The binder covers a patch of loops, short strands and helices on a bacterial cytochrome c domain-containing protein, where hydrophobic side chains lie among histidines and charged residues. It is a 64-residue minibinder with three helices.

Target sequence: MPKTNKNIGSKNSRIWIAWIFVITLFGGYLYQQGSSPLKALANAPSPAEIEQGKKLFAQNCSSCHGVEGVGQNPESPNGGMLAEGGYLAPALNGTGHAWHHPNSVLFKTIKHGSIASDSSMRAFSNSLSDKEIVMIIHYFKSLWPDPIREKHSNLNKEEV

Starting binder: MTEEERARQRRKARRAKAHARAMLKRYENPNSPQYKRIQKFLDKATDENFDESEEYYLEMIGPL

Predicted complex (target, then binder):
Amino acid sequence: MPKTNKNIGSKNSRIWIAWIFVITLFGGYLYQQGSSPLKALANAPSPAEIEQGKKLFAQNCSSCHGVEGVGQNPESPNGGMLAEGGYLAPALNGTGHAWHHPNSVLFKTIKHGSIASDSSMRAFSNSLSDKEIVMIIHYFKSLWPDPIREKHSNLNKEEV
Amino acid sequence: MTEEERARQRRKARRAKAHARAMLKRYENPNSPQYKRIQKFLDKATDENFDESEEYYLEMIGPL
């Protein structure tokens, strides 16, 4: 039998493998470019994402929202309007009102700051990436009781 | 209540309403339940006796 099938198959296999690698790398690149923060927030986080979000929360959020998101005043988990202007920072652990806001509002508030003109909640776009903001949100949502997280999931489906 | 307290209530109401109007711009779907709740707050909140509306505002609309 001719030896040509061995050589032809080897050349075609190397070319085909190269195309598979190129397509796989380009597909991975396009997937990365097509991912959005809202899609990422709709998915379940990995344990590693929660742990990274916990570290980021401690570094960036806990000074106002309290350790483990208990709020600036845990007895007022919804925050509060200060008489002279400004707000108490609310709890983020599920005892406050954060779950009433869809993922888009949670993300935009961290990225761009509060639209309440006298709020101390500043923008983090200059110091946190979109992925880091997503991990922070995944972390504090992990503190929520399961019924609250389910209500929030349903809210997000209706707000889309 | 005193005039000072009435003035404070009017300032709180103005701040809450300004924030609620800005939140409506962030919600792009006027049919969403949250958009409708914010609109209902704006329709019913008064500048006097805002304490009656403040708890609802903080829970349903309040800033993060």

All structures and binding outcomes here are computed, not measured. Each variant is made from the incumbent, the best design so far, and compared with it. Residues belong to the binder unless marked as the target's.

## Variant 1

In helix 3, Y57 touches target M81 and hydrogen-bonds to target Y87, L58 meets target G80, and E59 meets target N78. How does Y57->R + L58->E + E59->R affect binding?

Very negatively, the prediction says. The binder shifts, E58 and R59 settle against target H100, and R57 finds no stable partner. Losing the tyrosine may matter, though the mutations cannot be separated here.

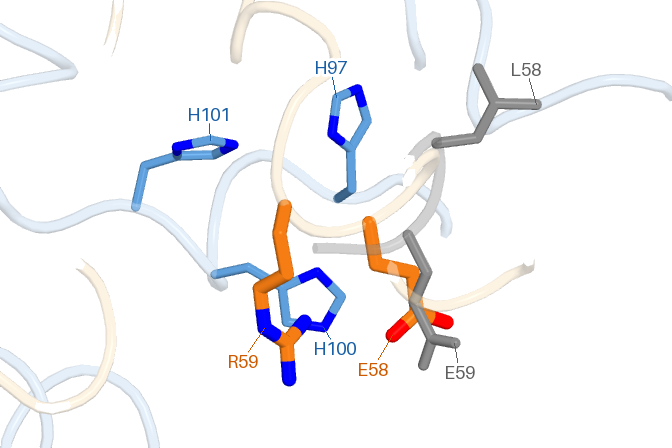
L58->E + E59->R near target H97, H100 and H101, with the old binder overlaid on the new pose, old side chains gray, new ones orange and target residues blue. These views use one predicted model apiece and draw its polar contacts as dashes; the description keeps to bonds found in a majority of the models.

## Variant 2

In helix 1, R15 touches target M81 and G85, hydrogen-bonds to the backbone of target L82 and G86, and pairs with target D118. R26 lies against target K108 and I115. Should R15->Y + R26->L bind worse than the incumbent?

Yes, far worse in the model. In a shifted pose, Y15 meets target M81, Y87 and D118, while L26 meets target V105 and K108. Tyrosine probably cannot replace the charge and branched hydrogen bonding of R15.

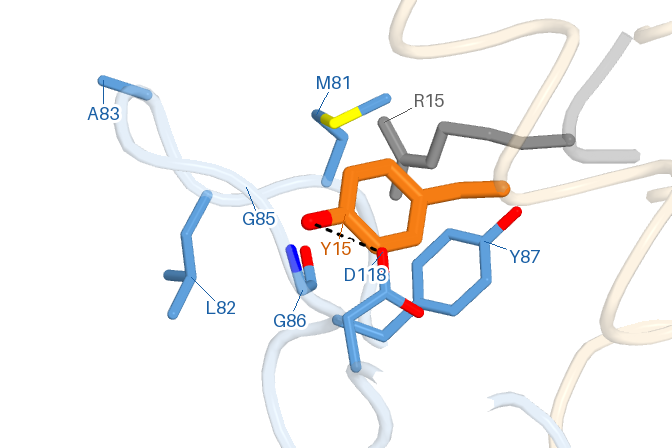
R15->Y among target M81, L82, G86, Y87 and D118.

## Variant 3

P33 in helix 2 touches target E158, I61 grazes target H101, and the terminal L64 nestles among target A98, H101, L106 and T109. Does P33->T + I61->L + L64->H hurt?

Yes, predicted binding suffers badly, and the binder can no longer be placed reliably. One plausible cause is that polar histidine suits the leucine's largely hydrophobic niche poorly.

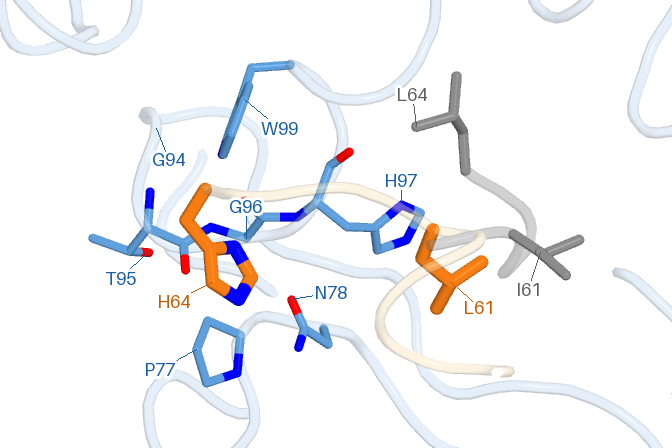
I61->L + L64->H, overlaid on the earlier pose, near target N78, H97 and W99.

## Variant 4

H19 in helix 1 rests on target I115 and A116, and loop residue Y27 on target P102, V105 and E159. Is H19->Y + Y27->Q at least as good as the incumbent?

No, it is predicted to fall far short. The binder moves, Y19 reaches target M81 and A116 through D118, and Q27 makes no lasting contact. Either the extra bulk at 19 or the missing ring at 27 could be responsible.

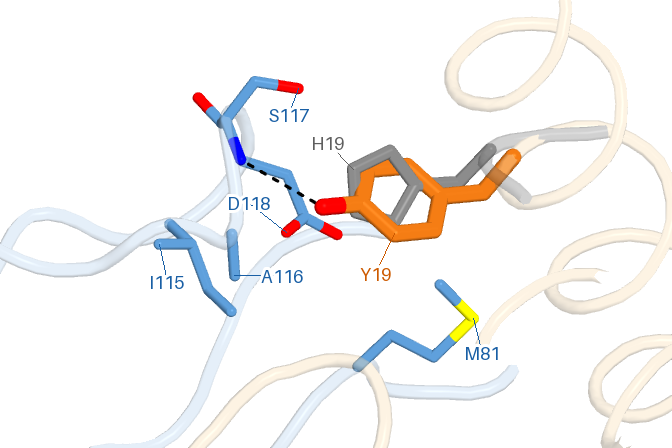
H19->Y near target M81 and I115 through D118, with the old binder overlaid on the new pose.

## Variant 5

L58 touches target G80, I61 brushes target H101, and the backbone of G62, in the tail, hydrogen-bonds to target H97 and H101. What happens with L58->V + I61->Y + G62->A?

Binding is expected to weaken. Y61 gains target H100, but V58 and A62 only skim the surface, and the glycine's hydrogen bonds disappear. The tail may need glycine's small size and flexibility to approach the histidines.

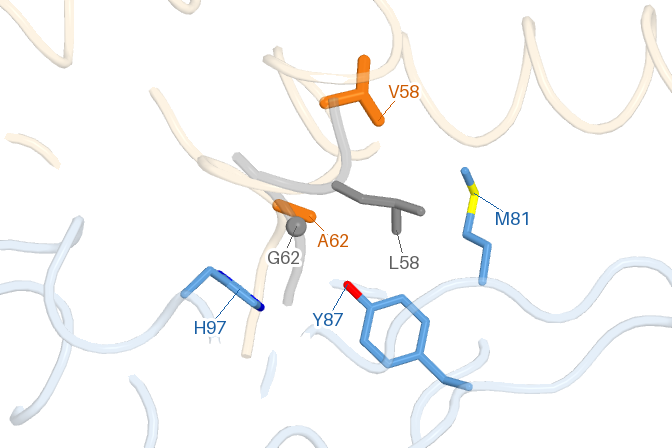
L58->V + G62->A near target M81, Y87 and H97, with the old binder superimposed on the new pose.

## Variant 6

E55 in helix 3 has no regular partner on the target. What is the impact of removing its charge with E55->Q?

Negative, according to the model. Q55 also stays out of contact, while E54 and Y57 lose touch with target M81. The effect may be indirect, since the contacts at 55 do not explain it.

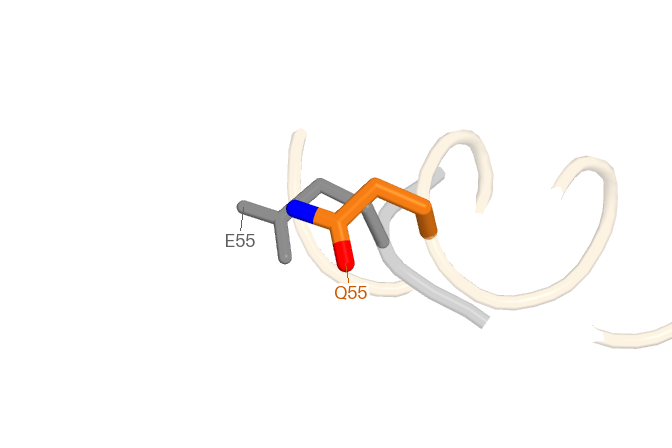
E55->Q, with the old binder overlaid on the new pose and no target residue close enough to draw.

## Variant 7

K12 in helix 1 and Y57 both lean on target M81, and Y57 also hydrogen-bonds to target Y87. Should we expect K12->L + Y57->W to bind worse?

Yes, predicted binding is much weaker. L12 only grazes target M81 and A83, and W57 has no lasting contact. An aromatic ring alone seems insufficient at 57, although the lysine's loss may contribute.

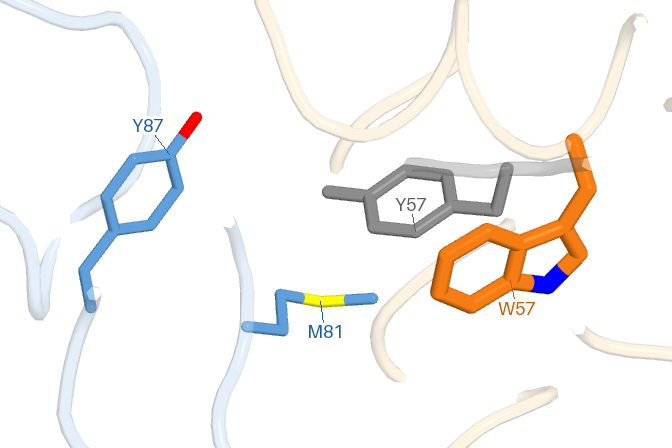
Y57->W beside target M81 and Y87.

## Variant 8

Loop residue S32 hydrogen-bonds to target E159, E59 touches target N78, and L64 occupies its niche beside target L106. Does S32->H + E59->N + L64->S harm binding?

Yes, severely in the prediction, which finds no trustworthy arrangement for the complex. As in variant 3, a polar residue replaces L64, suggesting a need for hydrophobic bulk there without proving it.

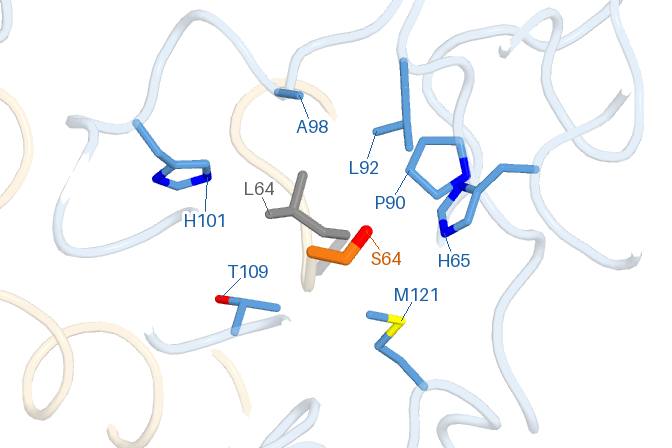
L64->S among target P90, L92, A98, H101 and T109.

## Variant 9

In helix 3, S53 makes no consistent contact and L58 touches target G80. Does S53->Y + L58->W clear the bar set by the incumbent?

Yes, it surpasses it in predicted binding and becomes the new incumbent. W58 spreads over target N78, G79, G80, M81 and Y87, and its backbone hydrogen-bonds to target H97. Glycines leave flat backbone exposed, which may suit a broad ring. Y53 finds no steady partner but could help indirectly.

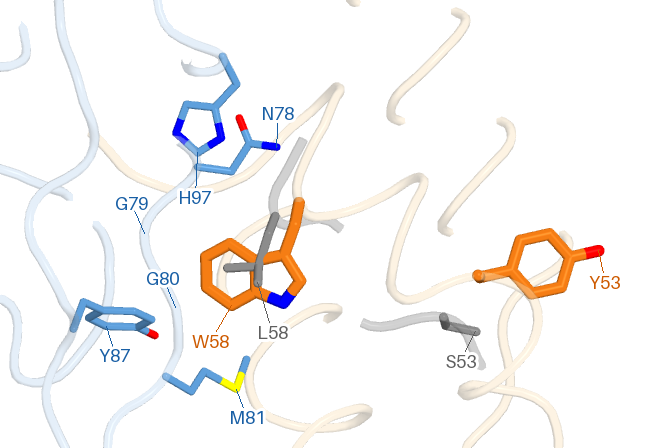
S53->Y + L58->W with target N78 through M81, Y87 and H97.

## Variant 10

R15 holds target M81 and the backbone of target L82 and G86. Y27 covers target P102, V105 and E159, and G62 hydrogen-bonds to target H97 and H101. Suppose R15->Y + Y27->M + G62->T is introduced: what follows?

Modelled binding weakens sharply, and no dependable pose emerges. The variant sacrifices a charge, a loop aromatic and a flexible glycine together, and any of these losses might account for it.

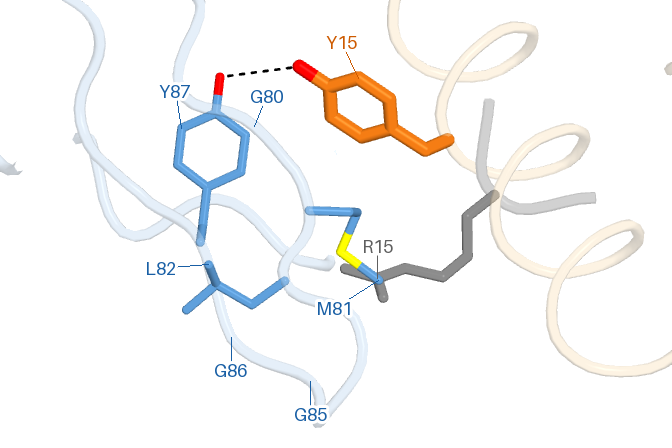
R15->Y near target M81, L82, G86 and Y87.

## Variant 11

P33 touches target E158, W58 spans target N78 through M81 and Y87, and M60 in helix 3 meets target H100. How does P33->R + W58->L + M60->I affect binding?

Positively, by the computation, so this becomes the incumbent, with Y53 retained. R33 forms a salt bridge and a backbone hydrogen bond with target E158. The restored L58 keeps target G80 and the backbone bond to target H97, while I60 only brushes target H100 and H101. Charge pairing is a plausible source of the gain, though not isolated, and the tryptophan appears dispensable here.

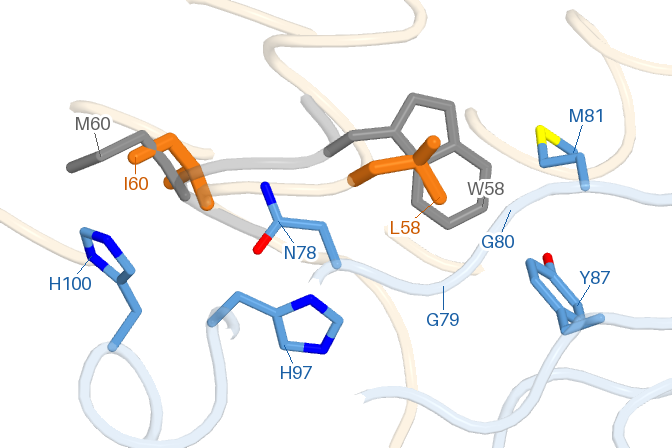
W58->L + M60->I near target G80, M81, Y87, H97 and H100.

## Variant 12

Q34 in helix 2 hydrogen-bonds to the backbone of target H100 and touches target L155. Should Q34->M bind worse than the incumbent?

Yes, it is predicted to. M34 still lies against target H100, but the hydrogen bond is gone, as is the backbone bond from R33 to target E158. Methionine is similar in size to glutamine, so the amide is probably what matters.

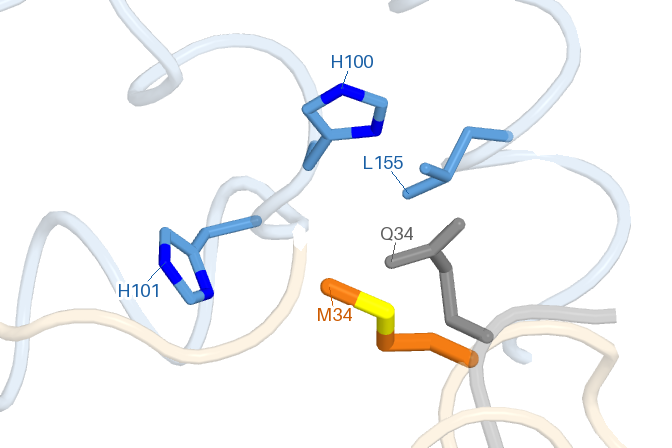
Q34->M beside target H100, H101 and L155.

## Variant 13

A16 in helix 1 touches target M81, Y57 engages target M81 and Y87, and L64 sits among target A98, H101, L106 and T109. Is A16->R + Y57->L + L64->Y damaging?

Yes, computed binding suffers greatly. The binder is displaced, R16 and L57 lack stable contacts, and Y64 lies outside the niche, grazing target Y87 and D118. Tyrosine may be too large for that space, though the other mutations could matter as much.

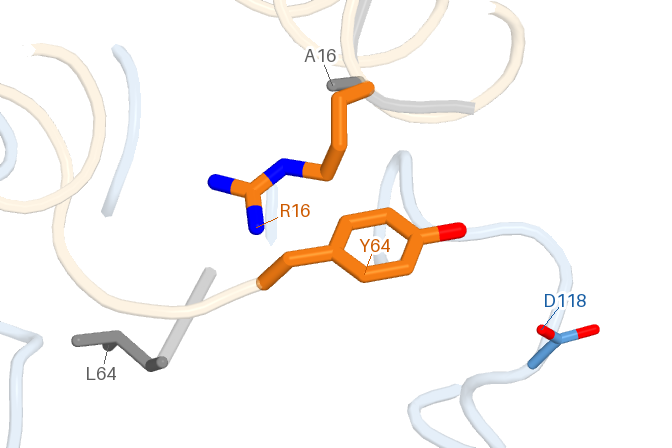
A16->R + L64->Y with target D118, the old binder overlaid on the new pose.

## Variant 14

R37 in helix 2 just reaches target H100, while Y57 rests on target M81 and hydrogen-bonds to target Y87. Does R37->Q + Y57->H at least match the incumbent?

No, its predicted binding falls far short. Neither new residue keeps a steady contact. Because R37 is so peripheral, suspicion falls on position 57, where histidine is shorter and more polar than tyrosine.

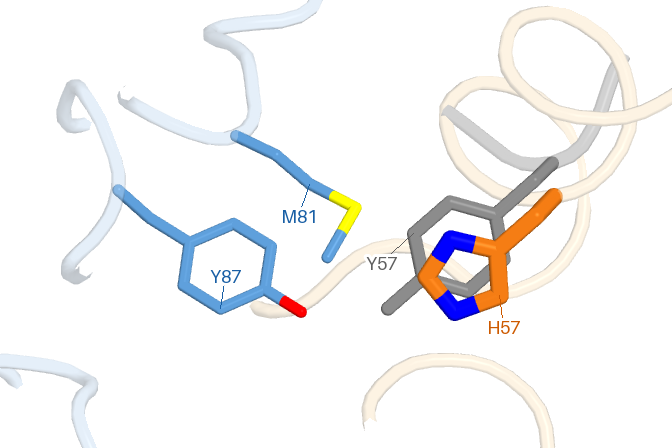
Y57->H beside target M81 and Y87.

## Variant 15

E54 in helix 3 lies against target M81. What happens if E54->R reverses its charge?

Little change is predicted, and the incumbent stays. R54 leaves the interface and R15 loses contacts with target M81, L82 and G85, while Y27 gains target V105 and E59 gains target H100. These changes may offset one another.

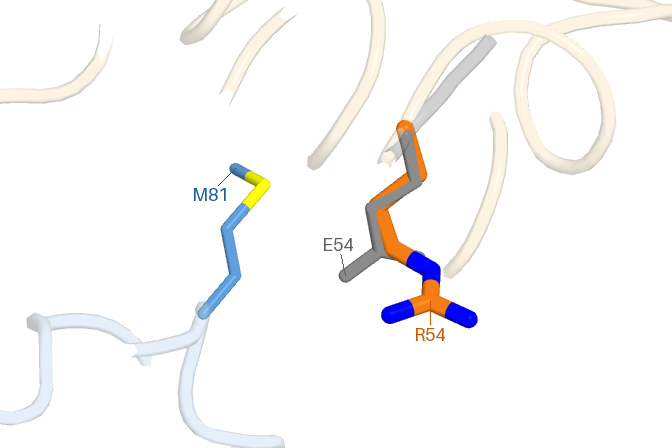
E54->R near target M81.

## Variant 16

A16 touches target M81. In helix 3, E52 has no lasting partner and E59 skims target N78, H97 and H100. What is the impact of A16->I + E52->S + E59->K?

Strongly negative in the model. The new residues have much the same contacts as the old, but R15 loses its bonds to the backbone of target L82 and G86. Isoleucine might crowd its neighbour, yet variant 15 tolerates some disruption of R15, so the explanation is incomplete.

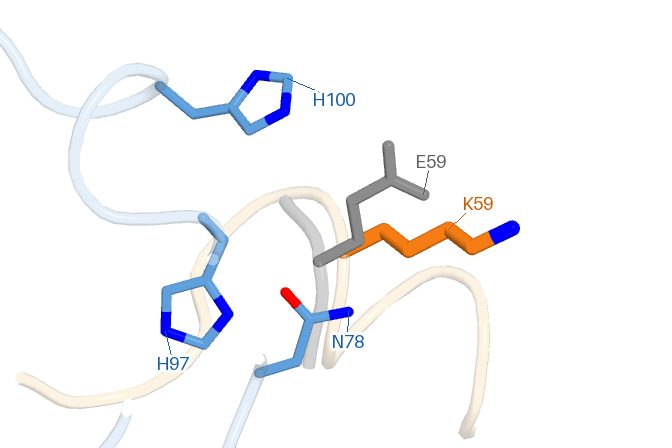
E59->K near target N78, H97 and H100.

## Variant 17

R26, at the end of helix 1, lies against target K108 and I115. Should R26->W bind worse than the incumbent?

No, it is predicted to bind better, and it takes over as incumbent. W26 keeps both partners and adds target V105 and T109, while Y27 regains target V105. The indole probably covers this partly hydrophobic patch more fully, and removing a positive charge beside the target's lysine may also help.

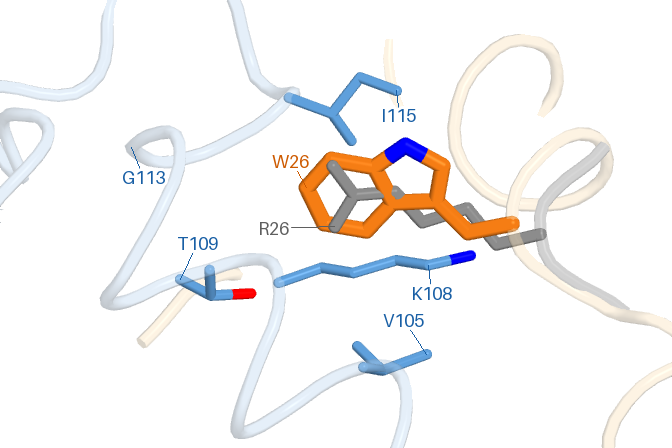
R26->W among target V105, K108, T109, G113 and I115.

## Variant 18

R15 engages target M81, L82, G85, G86 and D118. M23 in helix 1 touches target V105 and I115, and E59 remains at the interface's edge. Does R15->A + M23->I + E59->Q hurt?

Yes, predicted binding drops steeply. I23 and Q59 keep their predecessors' partners, but A15 merely grazes target S117 and D118, and K12, A16 and F50 all lose target M81. Removing the arginine is the likeliest cause.

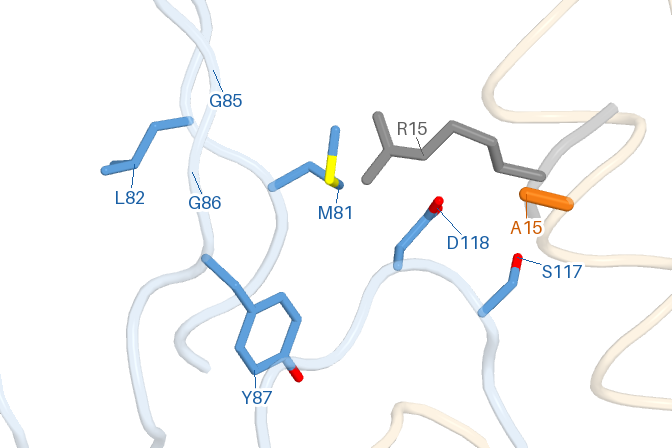
R15->A with target M81, L82, G86, S117 and D118.

## Variant 19

E59 makes only glancing contact with target N78, H97 and H100. Is E59->R as good as the incumbent?

Yes, it roughly matches it in predicted binding, but is not carried forward. R59 has the same faint contacts, so charge seems unimportant here. This suggests that the earlier losses involving position 59 owe more to the accompanying mutations.

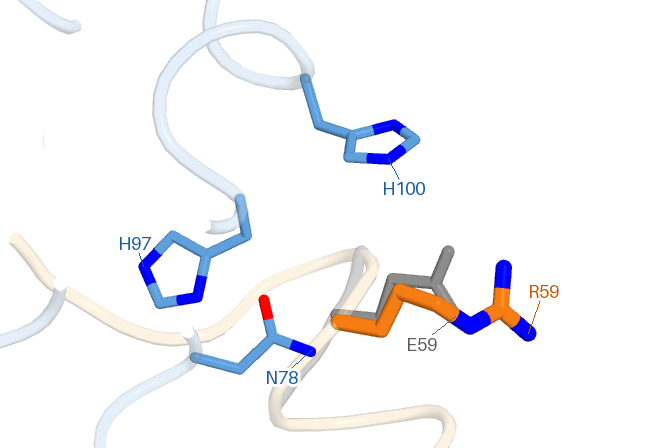
E59->R beside target N78, H97 and H100.

## The resulting design

The overall best is variant 17, which carries R26->W + P33->R + S53->Y + M60->I. It is predicted to bind far better than the starting binder, with a confidently modelled interface.

Final binder: MTEEERARQRRKARRAKAHARAMLKWYENPNSRQYKRIQKFLDKATDENFDEYEEYYLEIIGPL

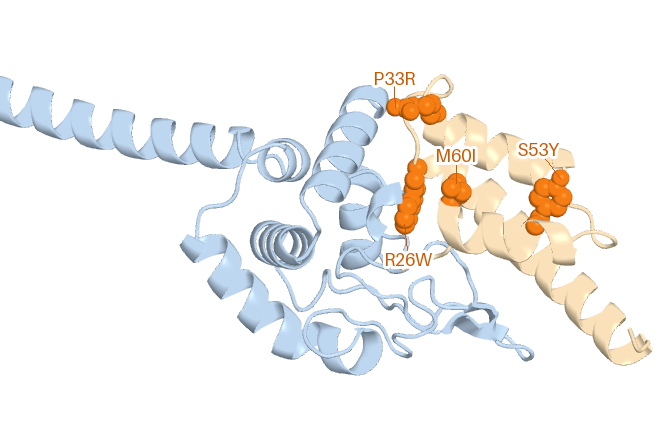
The whole final complex, with the target pale blue, the binder pale orange and side chains that differ from the start as orange spheres.

## What this target wants

The predictions favor a broad aromatic at 26, against target V105, K108, T109 and I115, and a hydrogen-bonding amide at 34, for the backbone of target H100. Single mutations support both.

Combined mutations point less directly to arginine at 15 for the target's L82 and G86 backbone and D118, tyrosine at 57 for target M81 and Y87, and tyrosine at 27 over target P102 and V105. They also favor a positive charge at 33 beside target E158, glycine at 62 against target H97 and H101, and leucine at 64 in the niche by target L106.

Positions 54 and 59 each tolerate arginine, but lying outside the interface does not make a position safe, as E55->Q shows. Above all, the predictions argue against replacing R15, Y27, Y57 or L64: every variant that does so is computed to bind far worse, even when one aromatic ring replaces another.